Target, a UspA-family nucleotide-binding protein from Methylacidimicrobium: MPGFQRILVGFDGSKGAEAAFGLALEIAARFGASVDLLAVLPPSVTDWDLAAAEERALLREPLERCAERAREKKVPFSERIETGDPAQRILEAARRGRYDLLVVGRRKLARPVYWILGSVSEQVIRHSPCPVLVVEPSA

Starting binder, a 76-residue minibinder: RRRRRRLFEFFENFPDDLRRFMRYRGRRAYGLKLRESGIRIIIAPRRDANDEEVRKNFRRVLEAIIEALRRRRRRR

This is the structural model for those sequences.
């Protein structure tokens, strides 16, 4: 019975990322998979103190929501925060792990006829060693 | 030819920009709008997947999503 065993979620704390995580949890619960969440804070020398602390603090509540949702669905869940280029860190994690699926979110586009991927989702789609699911929230 | 037609019919309601993306860099990526939730998704195969793997990856991911969304409706 081939199914999903390990799902990687790239996470930036946005509503799109939470929607992506929610769908990943539904898939994991259905197939008995685990979910590893990787949050990546962008690298910036200019954000030595306040900017980095503010970005990390903005992740606290979204990550707590994610952990609670995983607990409610009885899905094995881990989370970690790294600093660096988001696409690079996510792809490195995918290459080193044995993931069956990589899930990321994206911003909602104003016009569907201009379907343009953001830089992270575009690089992930091009380079991922496993299937990719990109999730755009409804609103 | 028949397999291609079935996939095309399934994606019939996707916006034109998806067709441009699916031709991008030779990657076969498929976009879907989930009618009940309004969520839009893109499913893409792993790098270096051959044609058979592309179809298999797409089917497996899509089936997983459909099953997951059906369970959510029952809980309501």
């Amino acid at each position: 019975m081939p199914g999903f065993q390990r799902i990687l979620v790239g996470f930036d704390g946005s509503k799109g990322a939470e929607a992506a995580f929610g769908l990943a949890l539904e898939i994991a619960a259905r197939f008995g998979a685990s979910v590893d969440l990787l949050a990546v804070l962008p690298p910036s020398v200019t954000d030595w103190d306040l900017a980095a602390a503010e970005e990390r603090a903005l992740l606290r509540e979204p990550l707590e929501r994610c952990a609670e949702r995983a607990r409610e669905k009885k899905v094995p869940f881990s989370e970690r925060i790294e600093t660096g280029d988001p696409a690079q860190r996510i792809l490195e994690a995918a290459r080193r792990g044995r993931y069956d699926l990589l899930v990321v979110g994206r911003r909602k586009l104003a016009r569907p006829v201009y379907w343009i991927l953001g830089s992270v989702s575009e690089q992930v789609i091009r380079h991922s060693p496993c299937p990719v699911l990109v999730v755009e929230p409804s609103a | 030819r028949r397999r291609r037609r079935r996939l095309f019919e399934f994606f019939e309601n996707f916006p034109d920009d998806l067709r441009r993306f699916m031709r991008y860099r030779g990657r076969r990526a498929y976009g879907l709008k989930l009618r009940e939730s309004g969520i839009r998704i893109i499913i893409a195969p792993r790098r270096d997947a051959n044609d058979e793997e592309v179809r298999k990856n797409f089917r497996r991911v899509l089936e997983a999503i459909i099953e997951a969304l059906r369970r959510r409706r029952r809980r309501r």

Binder strand 2 pairs with the target strand spanning Val132 to Glu136. Binder helix 2 lies against target Ile125 and Arg126, while helix 3 covers target Phe4, Leu23, Ile27 and Phe31. All structures and binding outcomes here are computed, not measured. Replaced residues always belong to the binder, and the starting design is the first lead.

## Variant 1

Problem: Arg40 touches target Trp115 and Glu136, Ala44 target Ile125, and Ile65 target Leu23 and Leu133. What do p.Arg40Gln, p.Ala44Leu and p.Ile65Met do together?

Solution: They are expected to hurt badly. The model cannot place the binder reliably, so contacts offer no explanation.

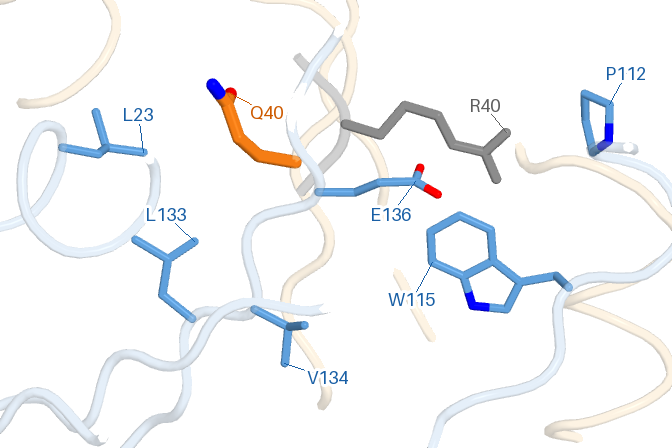
Replacement p.Arg40Gln, overlaid on the earlier pose near target Trp115 and Glu136, with the old side chain gray, the new orange and target residues blue. In every panel, a dashed line is a polar contact in that particular model; a bond that most other predictions lack is treated as absent in the text.

## Variant 2

Problem: Leu18 has no steady contact, Arg40 meets target Trp115 and Glu136, and Arg47 meets target His127 and Ser128. How do p.Leu18Met, p.Arg40Met and p.Arg47Tyr fare?

Solution: The calculation strongly disfavors them and finds no dependable arrangement. Both variants so far remove Arg40, whose charge may suit target Glu136, but neither isolates it.

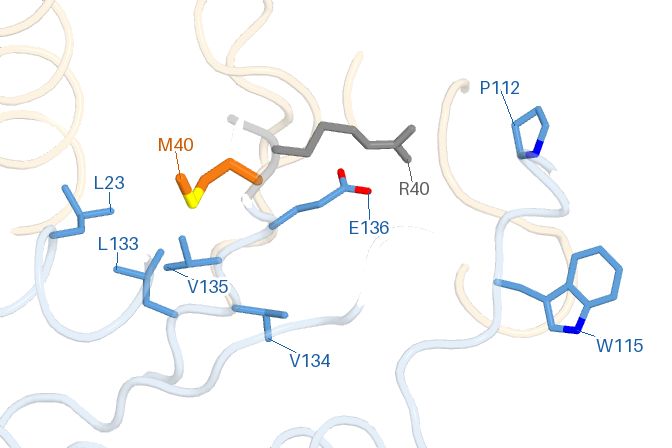
Replacement p.Arg40Met near target Trp115 and Glu136.

## Variant 3

Problem: Asp17 lacks a steady partner, while Ala44 touches target Ile125 and pairs backbones with target Val132. What follows from p.Asp17Tyr and p.Ala44Phe?

Solution: The pair is expected to hurt. Tyr17 finds no partner. Phe44 adds target Leu117 and Val134, but binder Ile42 loses its packing on that valine and Arg47 its backbone bond to target Ser128. The ring may crowd the paired strands.

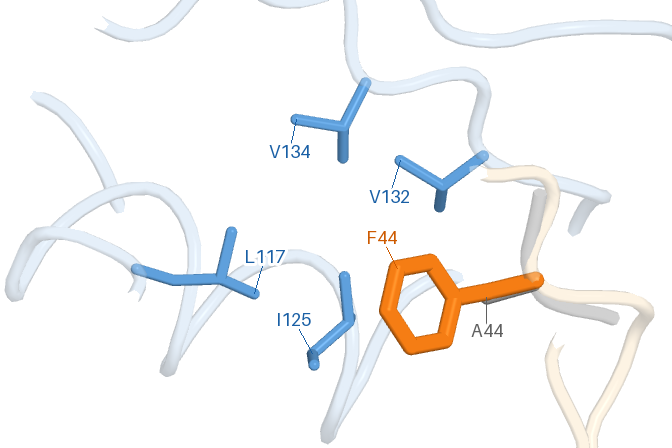
Replacement p.Ala44Phe with target Leu117, Ile125, Val132 and Val134.

## Variant 4

Problem: Tyr24 rests on target Arg126, Ile39 grazes target Val135, Glu136 and Ser138, and Val54 has no steady contact. What about p.Tyr24Gln, p.Ile39Leu and p.Val54Ala?

Solution: Favored by the calculation, all three carry forward into the current lead. Leu39 sits against target Val135 and Pro137, while Gln24 and Ala54 hold no steady contacts. Leucine's branching may fit this nonpolar patch better, though its contribution is not isolated.

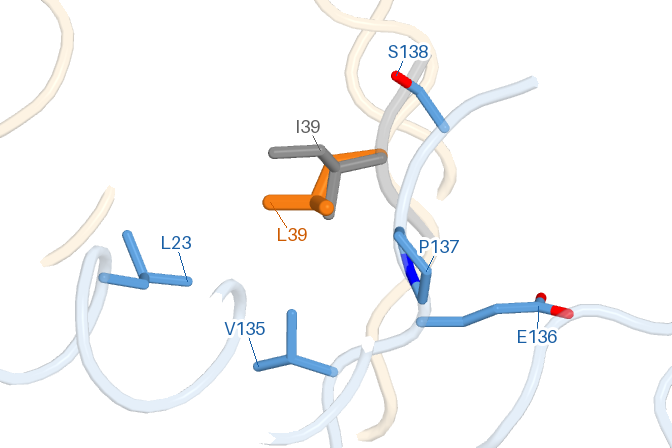
Replacement p.Ile39Leu beside target Val135 and Pro137.

## Variant 5

Problem: Pro45 brushes target Cys130 and Pro131, and Ala68 touches target Glu26. Where do p.Pro45Ala and p.Ala68Phe leave the design?

Solution: They are expected to hurt severely, and the binder's position becomes uncertain. A looser loop or an oversized ring could be responsible.

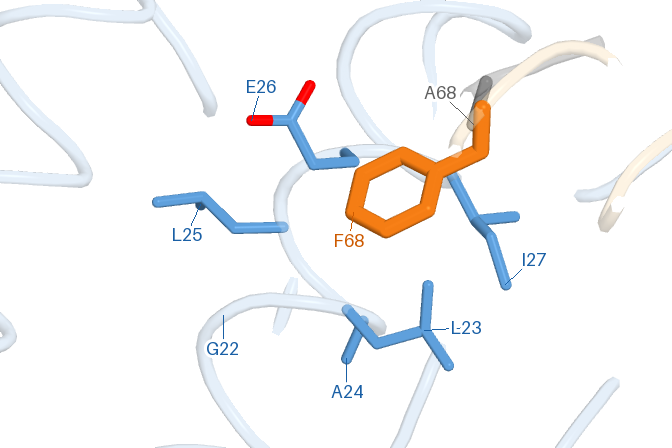
Replacement p.Ala68Phe, overlaid on the earlier pose near target Glu26 and Ile27.

## Variant 6

Problem: Leu39 contacts target Val135 and Pro137, Ile41 target Leu133 and Val135, and Ala44 target Ile125. How do p.Leu39Gln, p.Ile41Trp and p.Ala44Leu compare?

Solution: This variant is disfavored. Gln39 only skims the target, Trp41 trades target Leu133 for Leu23, and Leu44 keeps alanine's contacts. Binder Ile42 again loses packing on target Val134, suggesting that bulk at 44 disturbs its neighbors.

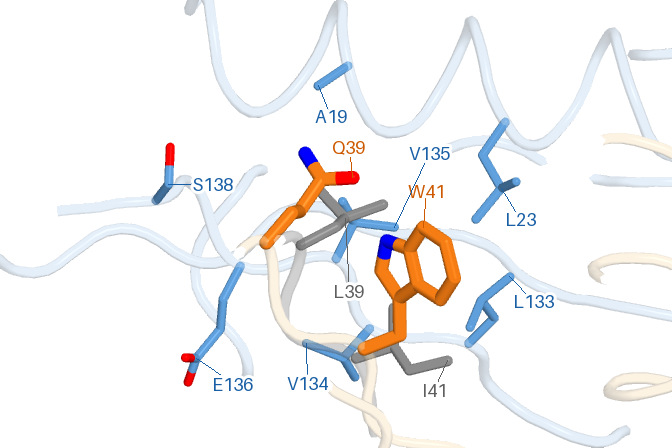
Replacements p.Ile41Trp and p.Leu39Gln near target Leu23, Leu133 and Val135.

## Variant 7

Problem: Phe21 leans on target Arg126, and Arg72 on target Glu26. What comes of p.Phe21Asp and p.Arg72Asp?

Solution: The calculation is indifferent, and the current lead stays. Asp21 has no steady contact, and Asp72 approaches the like-charged target Glu26. Both original contacts may be peripheral.

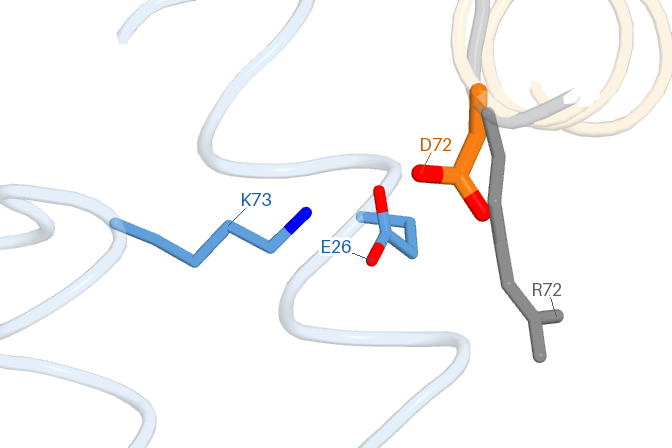
Replacement p.Arg72Asp near target Glu26 and Lys73.

## Variant 8

Problem: Ile42 touches target Trp115, Leu117, Ile125 and Val134; Asn57 touches target Pro131; and Arg60 meets target Phe4 and hydrogen-bonds to the backbone of target Gly3. What do p.Ile42Glu, p.Asn57Phe and p.Arg60Phe bring?

Solution: They are heavily disfavored. Glu42 forms a salt bridge with target Arg106 but keeps only Val134 of its nonpolar partners. Phe57 still meets target Pro131, and Phe60 packs without the hydrogen bond. Putting charge in a hydrophobic patch is a plausible cost.

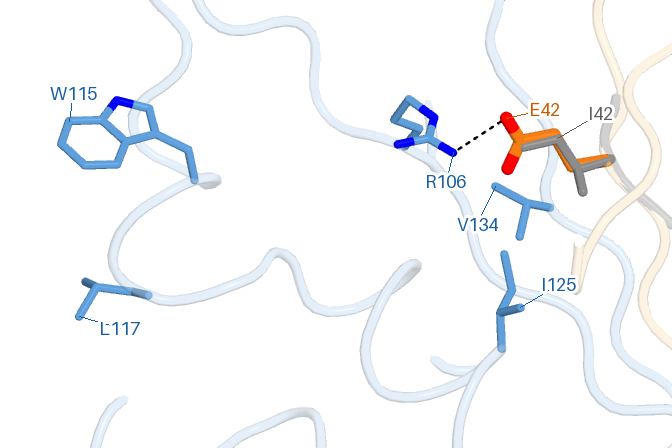
Replacement p.Ile42Glu among target Arg106, Trp115, Ile125 and Val134.

## Variant 9

Problem: Asn13 touches target Tyr114, Ile43 grazes target Val132 and Leu133, and Asn57 meets target Pro131. What is the effect of p.Asn13Asp, p.Ile43Leu and p.Asn57Asp?

Solution: Little change is expected, and none is kept. Asp13 loses its contact, Leu43 settles on target Leu133, and Asp57 retains target Pro131. Binder Arg60 gains a salt bridge with target Asp100. Gains and losses may cancel.

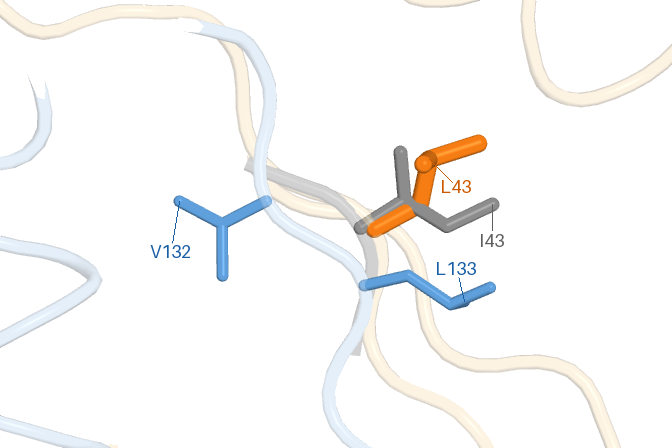
Replacement p.Ile43Leu beside target Val132 and Leu133.

## Variant 10

Problem: Pro45 lightly touches target Cys130 and Pro131, while Ala64 sits on target Phe4 and Phe31. How do p.Pro45Leu and p.Ala64Phe fare?

Solution: The calculation strongly disfavors them. Leu45 meets target Pro131, and Phe64 leaves target Phe4 to spread over Glu26, Ile27, Arg30 and Phe31. Binder Ile41 and Ile42 lose packing on the target strand, so the extra bulk may shift the binder.

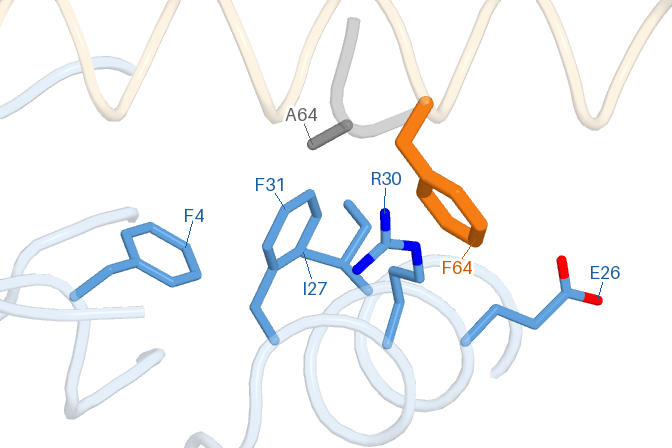
Replacement p.Ala64Phe among target Phe4, Ile27, Arg30 and Phe31.

## Variant 11

Problem: Arg46 lies on target Pro129 and Cys130, and Arg60 on target Gly3 and Phe4. What happens with p.Arg46Phe and p.Arg60His?

Solution: They are expected to hurt greatly. Phe46 adds target Pro131, but His60 keeps only target Phe4. As in variant 8, the hydrogen bond to target Gly3 disappears, suggesting that arginine's reach matters.

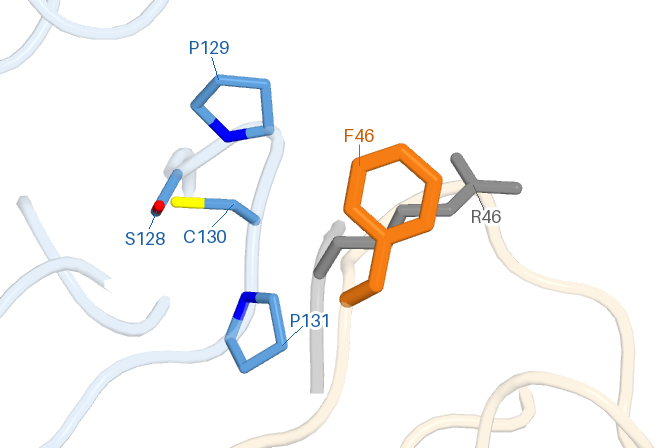
Replacement p.Arg46Phe beside target Pro129, Cys130 and Pro131.

## Variant 12

Problem: Arg27 has no steady contact in the current lead, and Ala68 touches target Glu26. What do p.Arg27Tyr and p.Ala68Val do?

Solution: They are expected to help, and both enter the current lead. Tyr27 lies against target Leu117, Glu122, Ile125 and Arg126 and hydrogen-bonds to Glu122. Val68 adds target Ile27. Tyrosine's ring and hydroxyl seem suited to this mixed surface, and valine may fit where phenylalanine is too large. The credit cannot be divided.

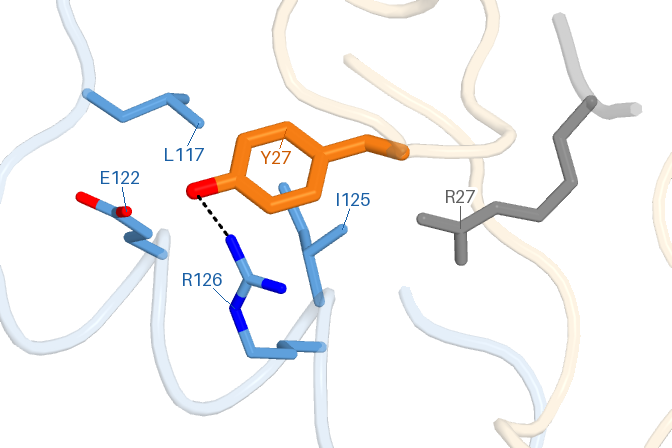
Replacement p.Arg27Tyr with target Leu117, Glu122, Ile125 and Arg126, the old binder overlaid on the new pose.

## Variant 13

Problem: Ala49 lacks a steady contact, and Val61 touches target Leu101. What follows from p.Ala49Asp and p.Val61Pro?

Solution: The pair is sharply disfavored, with no trustworthy placement. Proline lacks a backbone amide hydrogen and may disrupt helix 3.

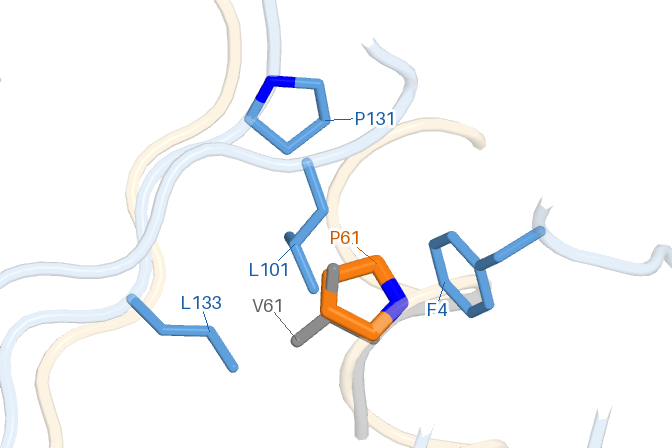
Replacement p.Val61Pro near target Phe4 and Leu101.

## Variant 14

Problem: Pro45 skims target Cys130 and Pro131, and Glu53 has no steady partner. What about p.Pro45Ile and p.Glu53Ile?

Solution: These are expected to hurt considerably. Ile45 just brushes target Pro131, Ile53 finds no partner, and binder Tyr27 loses its hydrogen bond to target Glu122. Every variant replacing Pro45 is strongly disfavored, hinting that its rigidity shapes the loop, though it never changes alone.

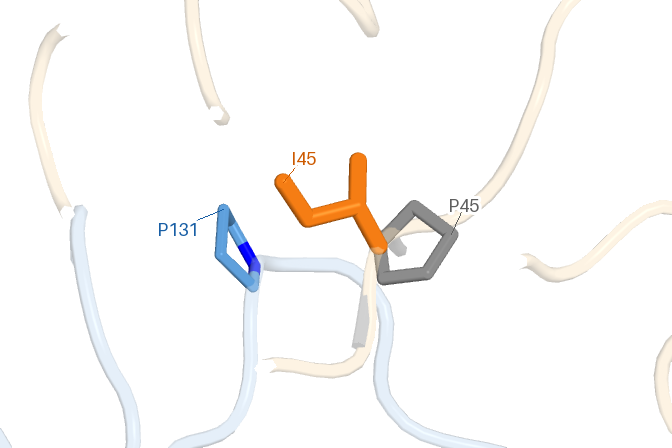
Replacement p.Pro45Ile beside target Pro131.

## Variant 15

Problem: Gly38 grazes target Ser138, and Arg73 has no steady contact. How do p.Gly38Thr and p.Arg73Ala compare?

Solution: The calculation strongly disfavors them and cannot settle on a binding position. Such sparse starting contacts do not explain this.

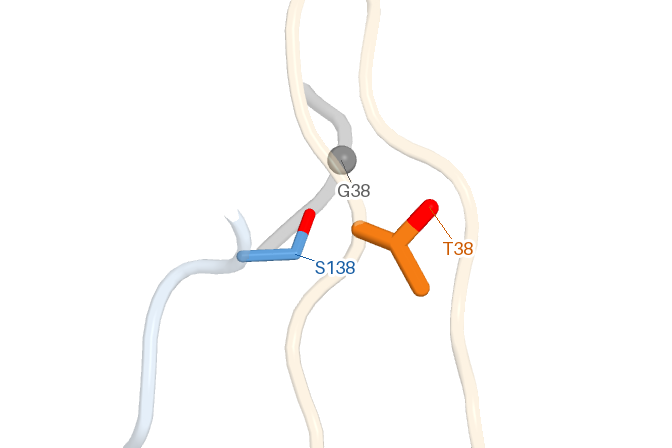
Replacement p.Gly38Thr beside target Ser138.

## Variant 16

Problem: Gly38 grazes target Ser138, Ile41 touches target Leu133, and Ala64 meets target Phe4 and Phe31. What comes of p.Gly38Thr, p.Ile41Ala and p.Ala64Val?

Solution: They are expected to hurt badly, leaving the placement uncertain. Position 38 may need glycine's backbone freedom, although lost packing at 41 or crowding at 64 could contribute.

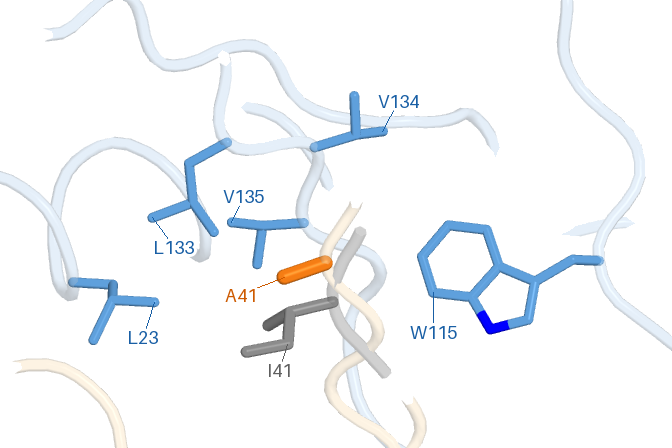
Replacement p.Ile41Ala near target Leu133 and Val135.

## What the predictions favor

The best design is variant 12, with a confidently predicted interface. It carries p.Tyr24Gln, p.Arg27Tyr, p.Ile39Leu, p.Val54Ala and p.Ala68Val.

Its sequence: RRRRRRLFEFFENFPDDLRRFMRQRGYRAYGLKLRESGLRIIIAPRRDANDEEARKNFRRVLEAIIEVLRRRRRRR

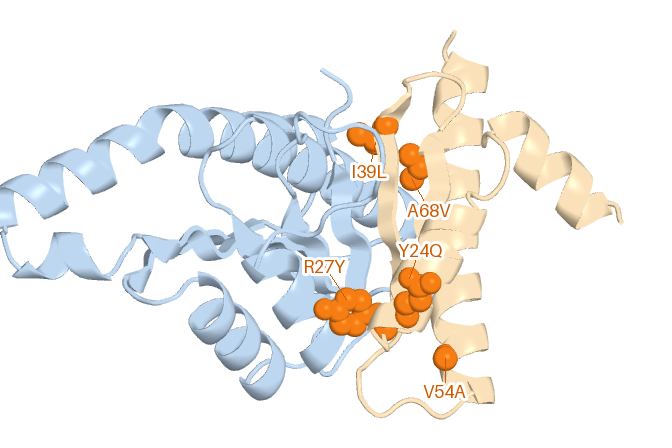
The whole final complex, with the target pale blue, the binder pale orange and side chains differing from the start as orange spheres.

Every variant combines replacements, so individual preferences are inferences. The predictions favor a binder strand whose residues 40, 42 and 44 pair backbones with target Glu136, Val134 and Val132. Along it, they favor Arg40, medium-sized nonpolar side chains at 39, 41 and 42, and a small Ala44, flanked by Gly38 and Pro45.

Beside the strand, they favor Tyr27 on the target's Leu117, Glu122 and Ile125 patch, with Arg46 and Arg47 along the target loop near Ser128. On helix 3, they favor Arg60 reaching target Gly3 and compact side chains at 61, 64 and 68 against target Leu101, Phe4, Phe31 and Ile27.

They disfavor variants with bulk at 44 or 64, a large ring at 68, charge at 42, proline within helix 3, or the loss of Gly38 or Pro45. Added contacts appear to offer little when they unsettle the strand's packing.